A tyrosine on one strand of the target, a NUDIX hydrolase from Bacillales, lays its ring against the strands of a 63-residue minibinder. It belongs to an aromatic surface bordered by loops and lysines.

Target sequence: MAEFTICFLKKGDYILLLNRDKPQWMGAWNGVGGKIEQDETPLAGALREIKEETGITVEDITYKGKITWTDGVVNYGCMYAFIAELPESFPYVTPIKVAEGILDWKELTWILHPENVGIADLKYYLPKMLNETTNYDYIFTYQDKKLVNISSAPIEQTSTV

Starting binder: MDDPDWPFKTYDDMIEELGEDKILAPFNVYGIDFYVVETDEYPNLFLVGFEDGVVVDKLVLDR

The two are predicted to dock like this:
Amino acid sequence: MAEFTICFLKKGDYILLLNRDKPQWMGAWNGVGGKIEQDETPLAGALREIKEETGITVEDITYKGKITWTDGVVNYGCMYAFIAELPESFPYVTPIKVAEGILDWKELTWILHPENVGIADLKYYLPKMLNETTNYDYIFTYQDKKLVNISSAPIEQTSTV
Amino acid sequence: MDDPDWPFKTYDDMIEELGEDKILAPFNVYGIDFYVVETDEYPNLFLVGFEDGVVVDKLVLDR
């Protein structure tokens, strides 16, 4: 299966999001991250992608669970999710044009607003990742080319990422 | 020989040759549309990503 990382760099009530410079009209705003490389742990991949996409070096990030895409028989891919807590005064001025697109600090109330259509599928899992100590596997199940179910299952804390 | 090249450079060429019934699931990661695809020629599933209808990523999914 394909493996990805996503990291939400948090500064107070703001999260650093990336609107990737994609031909489909800018895509949606999403966390920083990318594909996990061969022989790379999810943690190492997350730290590498943060540095590559933002230039920020973080030492500690917190694993908050994963997103799995599946048809119930085959797992197509998963994305390991992390949160990095930064000081409220962290000196990173946005918006910034980077090679991948535009980085900007987005307020949590904007990100999670029910009417927000400019965001990726973060609303399905980000509130729990921010507010709960239990980590979940958020399972996106496809049938007949359609997303038919989103469920969550607790992850055992004995797993290493 | 162990990693066959993905032969379709565009989404339209893939659909024209394989048909939509060979696409098992679409999903989006980082603004890239990914598709899980089966073929008659290989036992494995393929994960393929497209930007503006042009292939930008491919991976063999082992069952």

The tyrosine is target Y76, and binder A25, F27, V36 and L61 gather around it. The binder's first strand also meets target Y142, W69 and F4, and the following loop places binder Y30 against target G33, G34 and M79. All structures and effects described here come from computation, not experiment. Each candidate is made from the baseline, the best design so far, and compared with it.

## Candidate 1: D52N

The D52N variant should bind the target about as well as the baseline. Binder D52 lies in a loop that grazes target P23 and Q24. Asparagine keeps the shape and removes the charge, so the charge may matter little, although the new residue cannot be placed reliably. D52 stays.

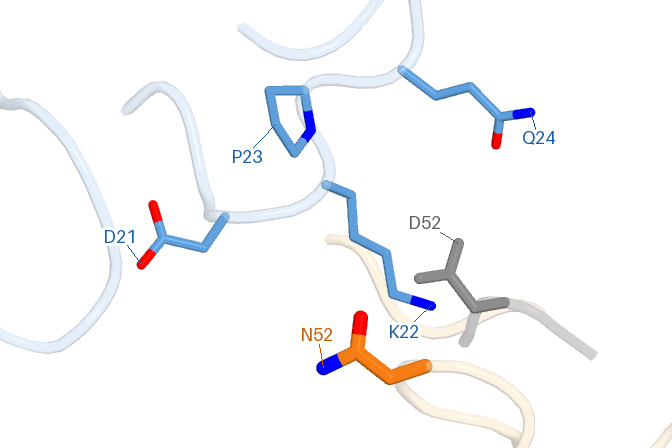
Binder D52N beside target D21, K22, P23 and Q24, with the old side chain gray, the new one orange and target residues blue. Each close-up shows one of several predicted models, with close polar atoms joined by dashes; the text goes by what most predictions agree on, which may be fewer bonds.

## Candidate 2: I23L

With I23L, the binder is predicted to hold the target about as tightly as the baseline. This loop isoleucine only brushes target K145, and leucine offers the same size and hydrophobicity with different branching. Its position is uncertain, but a mild exchange at a marginal contact plausibly changes little. I23 is retained.

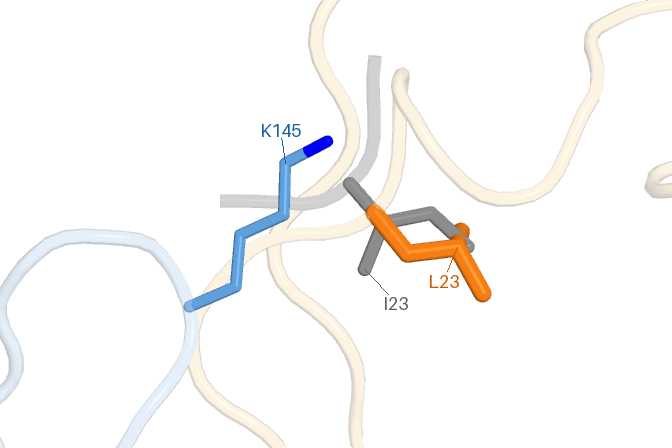
Binder I23L next to target K145.

## Candidate 3: D52P

The computed effect of D52P on binding, judged against the baseline, is a reduction. The aspartate's light contact with target P23 and Q24 gives way to an uncertain arrangement. Since asparagine is tolerated, lost charge is an unlikely cause. Proline, which restricts the backbone and lacks an amide hydrogen, may distort the binder loop. The mutation is dropped.

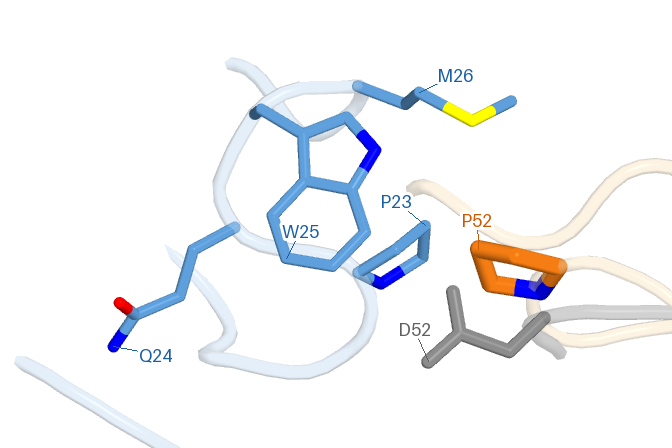
Binder D52P with target P23, Q24, W25 and M26.

## Candidate 4: F27N

The F27N variant is expected to bind less tightly than the baseline. From the binder's first strand, F27 nestles among target W69, Y76 and Y142. Asparagine has no dependable modelled position, and its small polar amide probably cannot replace a broad nonpolar face among these rings. F27 stays.

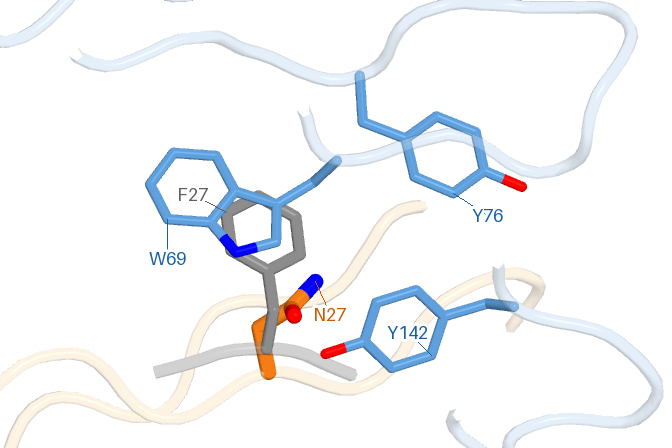
Binder F27N, laid onto the earlier design's pose, with target W69, Y76 and Y142.

## Candidate 5: F27E

With F27E, predicted binding is weaker than the baseline's. Glutamate cannot be placed with confidence where the ring met target W69, Y76 and Y142. Burying a carboxylate is costly, but neutral asparagine also falls short, so the shared problem is likely the loss of hydrophobic packing. The baseline is unchanged.

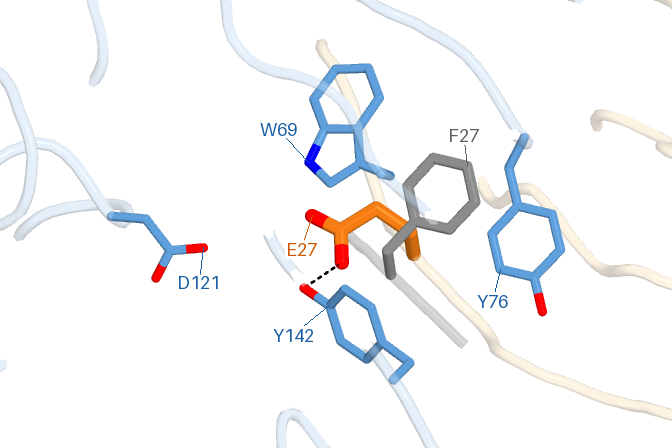
Binder F27E among target W69, Y76, D121 and Y142.

## Candidate 6: L59H

Judged against the baseline, the predicted effect of L59H on binding is an improvement. Leucine on the binder's fourth strand rests against target M1 and A2, and histidine keeps the same partners, so the contacts alone do not explain the gain. A flat ring capable of hydrogen bonding may suit the partly polar end of the target chain. L59H is carried forward.

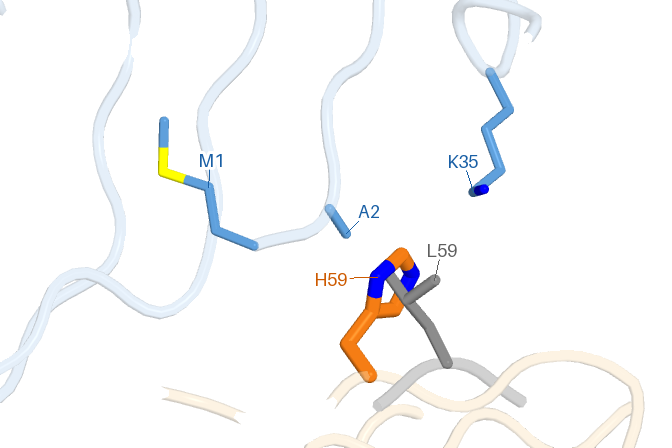
Binder L59H beside target M1, A2 and K35.

## Candidate 7: E20R and L45K

The variant carrying E20R and L45K should bind less tightly than the baseline. Binder loop position 20 keeps its hydrogen bond to target K145, which uses the binder's backbone. On the third strand, lysine replaces L45's glancing contact with target V74 by a salt bridge to target D71. Binder L47 and E51 also gain contact with target Y76 and K22, respectively.

These apparent gains leave the decline unexplained, and neither mutation can be blamed alone. Both are dropped.

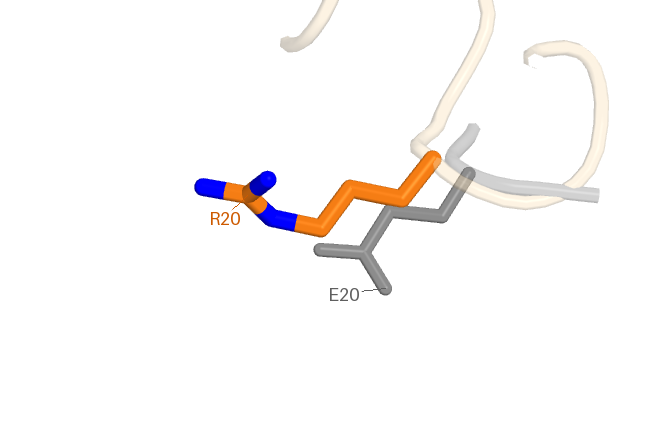
Binder E20R, with no target residue close enough to be drawn.

## Candidate 8: V29M

The V29M binder is modelled as holding the target less tightly than the baseline. Valine on the first strand fits against target F4 and W69. Methionine keeps both and extends to target M79, but binder F27 loses its contact with target W69. The longer side chain may gain its reach by disturbing its neighbour's packing. V29 remains.

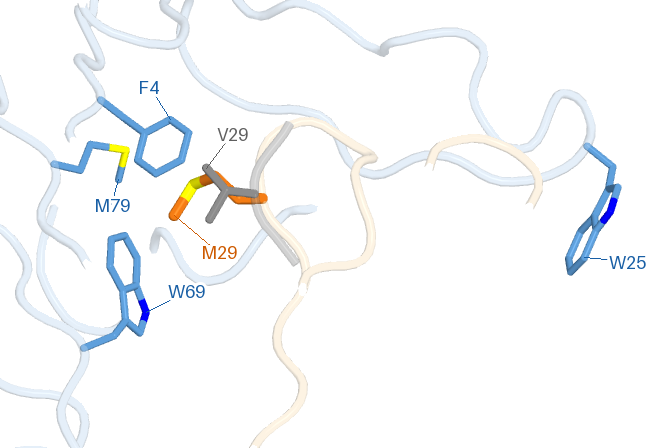
Binder V29M with target F4, W25, W69 and M79.

## Candidate 9: N28S and H59E

The combined effect of N28S and H59E is a reduction in predicted binding from the baseline. Binder N28, on the first strand, lies against target W25 and hydrogen-bonds to it, whereas the shorter serine makes no lasting contact. Glutamate at binder position 59 keeps target A2 and pairs with target K35, but lets go of target M1. The salt bridge from binder E51 to target K22 also disappears. Either mutation could be responsible, and neither is kept.

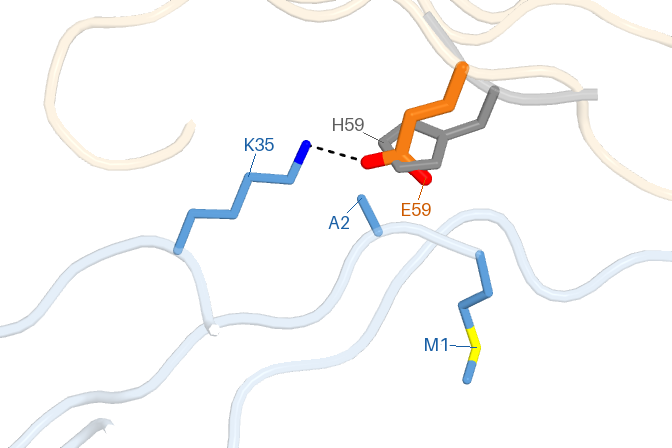
Binder H59E near target M1, A2 and K35.

## Candidate 10: L24V and G31F

The variant with L24V and G31F should bind more tightly than the baseline. Position 24, on the binder's first strand, keeps its backbone-to-backbone hydrogen bond with target K145. In the binder loop, G31 only skims target K22, Q24 and W25, while phenylalanine settles against target R20 and K22, whose long side chains offer nonpolar surface beneath their charged tips.

Binder E51 loses its salt bridge to target K22. The new ring may outweigh that loss, though valine's preference for strands could also contribute. Both mutations enter the baseline.

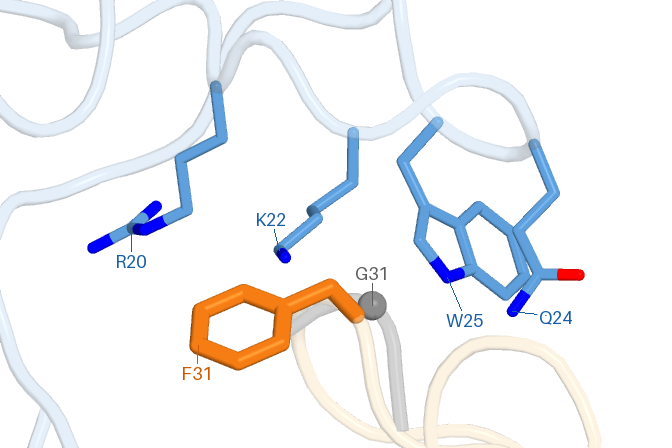
Binder G31F with target R20, K22, Q24 and W25.

## Candidate 11: V29Y and Y30H

With V29Y and Y30H, the binder is predicted to bind far less tightly than the baseline. Binder V29 meets target F4 and W69. Binder Y30 contacts target F4, R20, G33, G34 and M79, and hydrogen-bonds to the backbone of target T5. Neither replacement can be located reliably. Tyrosine may crowd position 29, as methionine seems to, and histidine may be too polar for position 30, but the effects cannot be separated. Both are discarded.

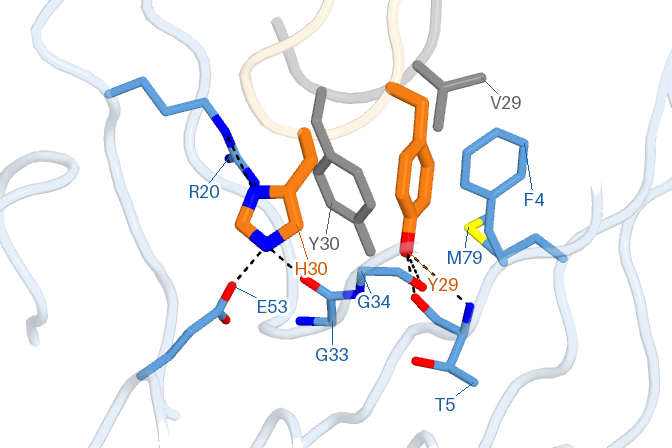
Binder Y30H and V29Y with target F4, T5, R20, G33, G34, E53 and M79.

## Candidate 12: H59I

The computed effect of H59I is a large reduction in binding relative to the baseline. Isoleucine keeps target A2 but loses target M1. Elsewhere, binder Y30, F31 and F34 part from target F4, K22 and A2, respectively, although binder F31 gains target G34. Branching close to the backbone may shift how the binder sits. Histidine, now favored over both leucine and isoleucine, stays.

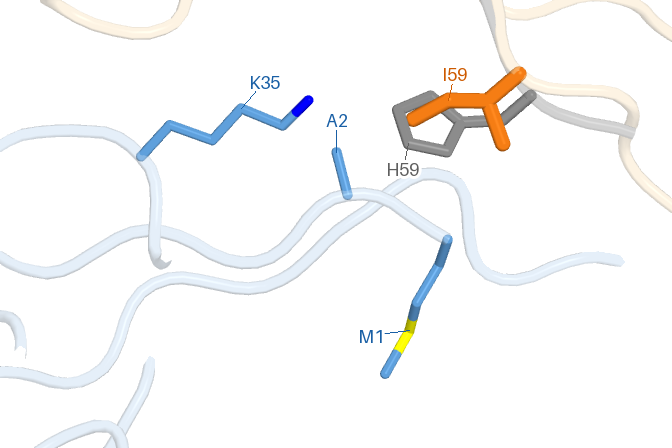
Binder H59I beside target M1, A2 and K35.

## Candidate 13: Y30L

The Y30L variant is expected to bind more tightly than the baseline. In this binder loop, leucine retains target G33, G34 and M79 and adds target I6. It gives up target F4 and R20, along with the hydrogen bonds to target T5 and W25.

Nearby, binder I32 takes up target F4, and binder F31 trades target K22 for target N30. Binder E51 regains its salt bridge to target K22, while binder E20 loses its bond to target K145. A compact nonpolar side chain apparently fits well enough to offset the lost hydrogen bonds. Y30L is carried forward.

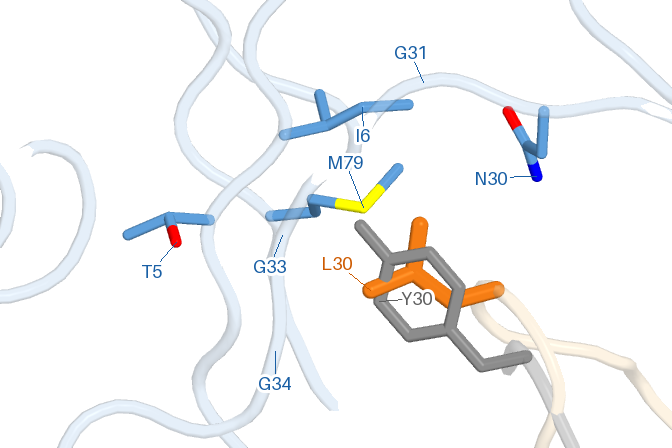
Binder Y30L among target T5, I6, N30, G31, G33, G34 and M79.

## Candidate 14: V36L and L45K

With V36L and L45K, predicted binding falls far below the baseline's. Binder V36, on the second strand, leans on target Y76, while binder L45 has no persistent partner in this baseline. The new arrangement is uncertain. Leucine might crowd the tyrosine, but L45K also appears in an earlier unfavorable pair, so the cause remains open. Neither is kept.

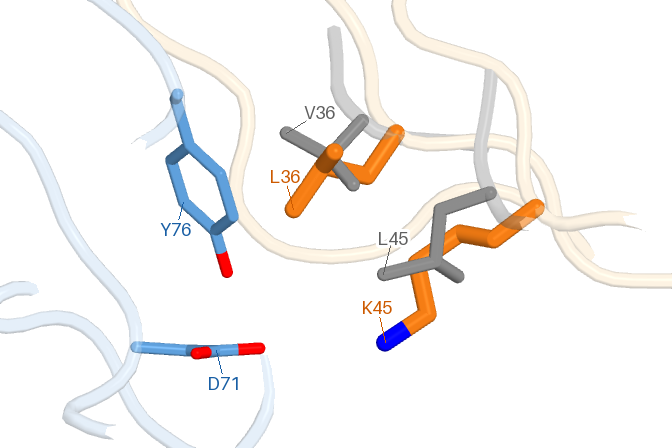
Binder V36L and L45K with target D71 and Y76.

## Candidate 15: A25P

Against the baseline, the modelled effect of A25P is a large loss of binding. Binder A25 tucks against target Y76 and Y142, directly beside the backbone bond from binder V24 to target K145. Proline yields no trustworthy placement. Its ring is poorly suited to a regular strand and probably disrupts this close approach. A25 stays.

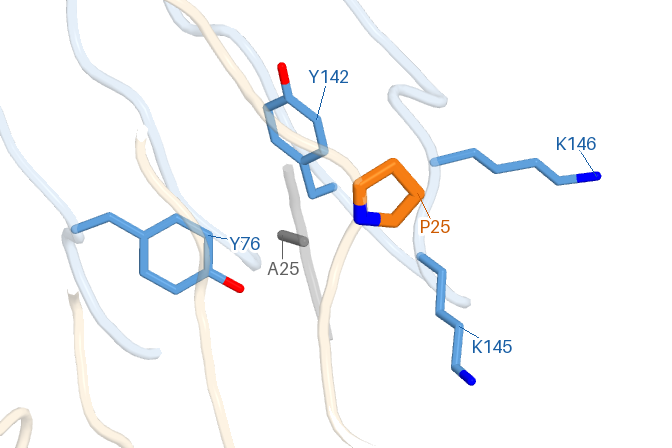
Binder A25P, laid onto the earlier design's pose, with target Y76, Y142, K145 and K146.

## Candidate 16: V36A

The V36A variant should bind about as well as the baseline. Alanine still reaches target Y76 from the second strand, and binder L47 now touches that ring too, perhaps compensating for the smaller side chain. With no clear advantage to the change, V36 is retained.

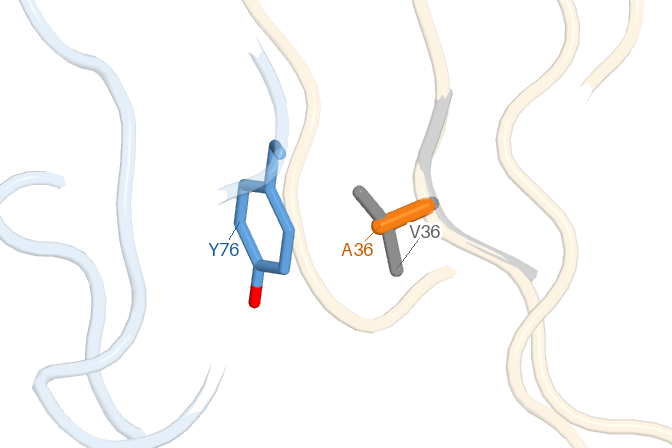
Binder V36A next to target Y76.

## Candidate 17: I23W and G53L

The binder carrying I23W and G53L is predicted to hold the target much less tightly than the baseline. Both positions lie in binder loops: I23 just reaches target K145, and G53 has no stable target contact. Neither replacement is placed reliably, so contacts offer no explanation. Tryptophan's bulk or the loss of glycine's flexibility might strain a loop. Both mutations are dropped.

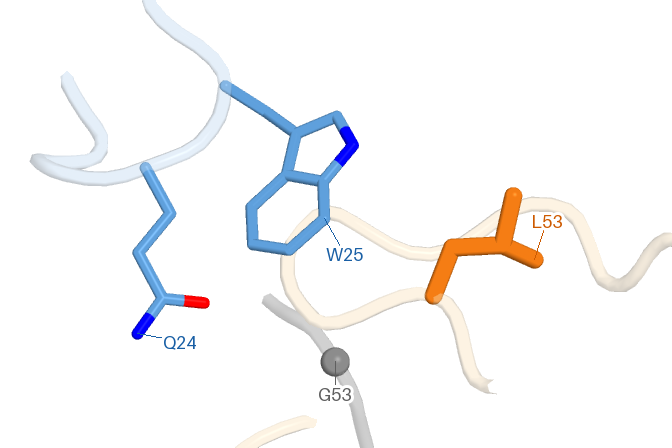
Binder G53L, laid onto the earlier design's pose, with target Q24 and W25.

## Candidate 18: L47Y

The predicted effect of L47Y is a large reduction in binding from the baseline. Leucine on the binder's third strand sits against the small target residue A2. Tyrosine is longer, more rigid and polar at its tip, so it may not fit, although its position is too uncertain to show a clash. L47 remains.

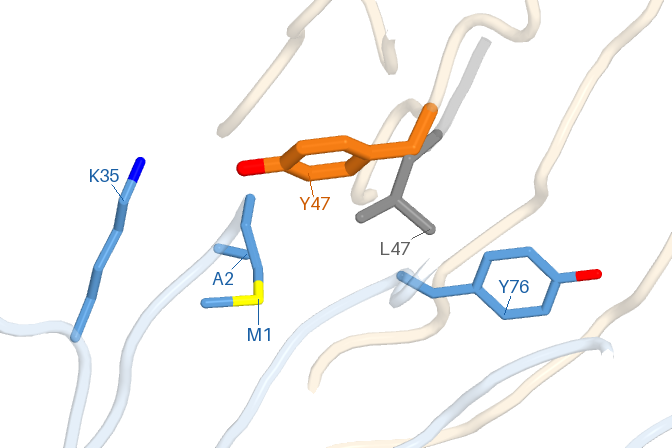
Binder L47Y with target M1, A2, K35 and Y76.

## Candidate 19: D3F

The D3F variant should bind more tightly than the baseline. Neither aspartate nor phenylalanine makes sustained contact with the target from this loop near the binder's amino terminus. A hydrogen bond appears elsewhere, between binder D33 and target Q24. The effect is presumably indirect, and the contacts do not show how it arises. D3F is kept.

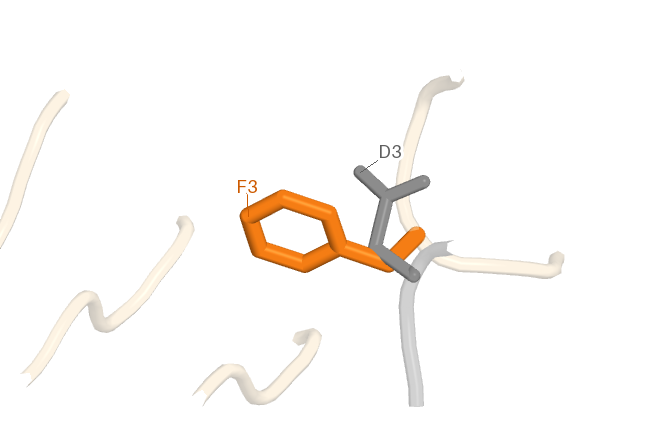
Binder D3F, with no target residue near enough to be drawn.

## The resulting design

The best design overall combines D3F, L24V, Y30L, G31F and L59H. Its interface is modelled with confidence, and its predicted binding is far better than that of the starting binder.

Final binder: MDFPDWPFKTYDDMIEELGEDKIVAPFNVLFIDFYVVETDEYPNLFLVGFEDGVVVDKHVLDR

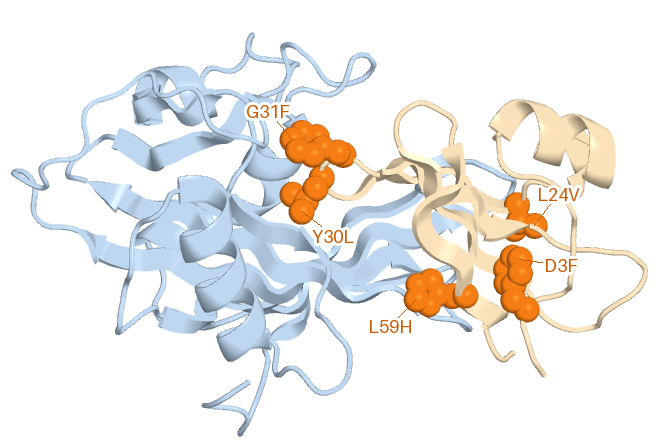
The whole final complex, with the target pale blue, the binder pale orange and side chains that differ from the start as orange spheres.

## What the target asks of a binder

The predictions favor a first strand that closely follows the target's aromatic surface. Binder V24 supplies a backbone hydrogen bond to target K145, small A25 and aromatic F27 cover target Y76 and Y142, and compact V29 meets target F4 and W69. Binder N28 lies against target W25, and either valine or alanine serves at binder position 36.

In the adjoining binder loop, leucine is preferred to tyrosine at position 30, against target I6, G33, G34 and M79. Binder F31, favored together with V24, spreads its ring over target R20, K22 and W25. Histidine is preferred at binder position 59, where it hydrogen-bonds to the backbone of target M1 in the final model. Acidic binder residues E51 and D57 pair with target K22 and K35, and phenylalanine is favored at binder position 3 for reasons that remain unclear.

On the binder, the predictions argue against polar replacements for F27, proline at 25 or 52, isoleucine at 59, and larger side chains such as methionine at 29 or tyrosine at 47. They also favor preserving a close fit over simply adding a salt bridge, which does not by itself ensure tighter predicted binding.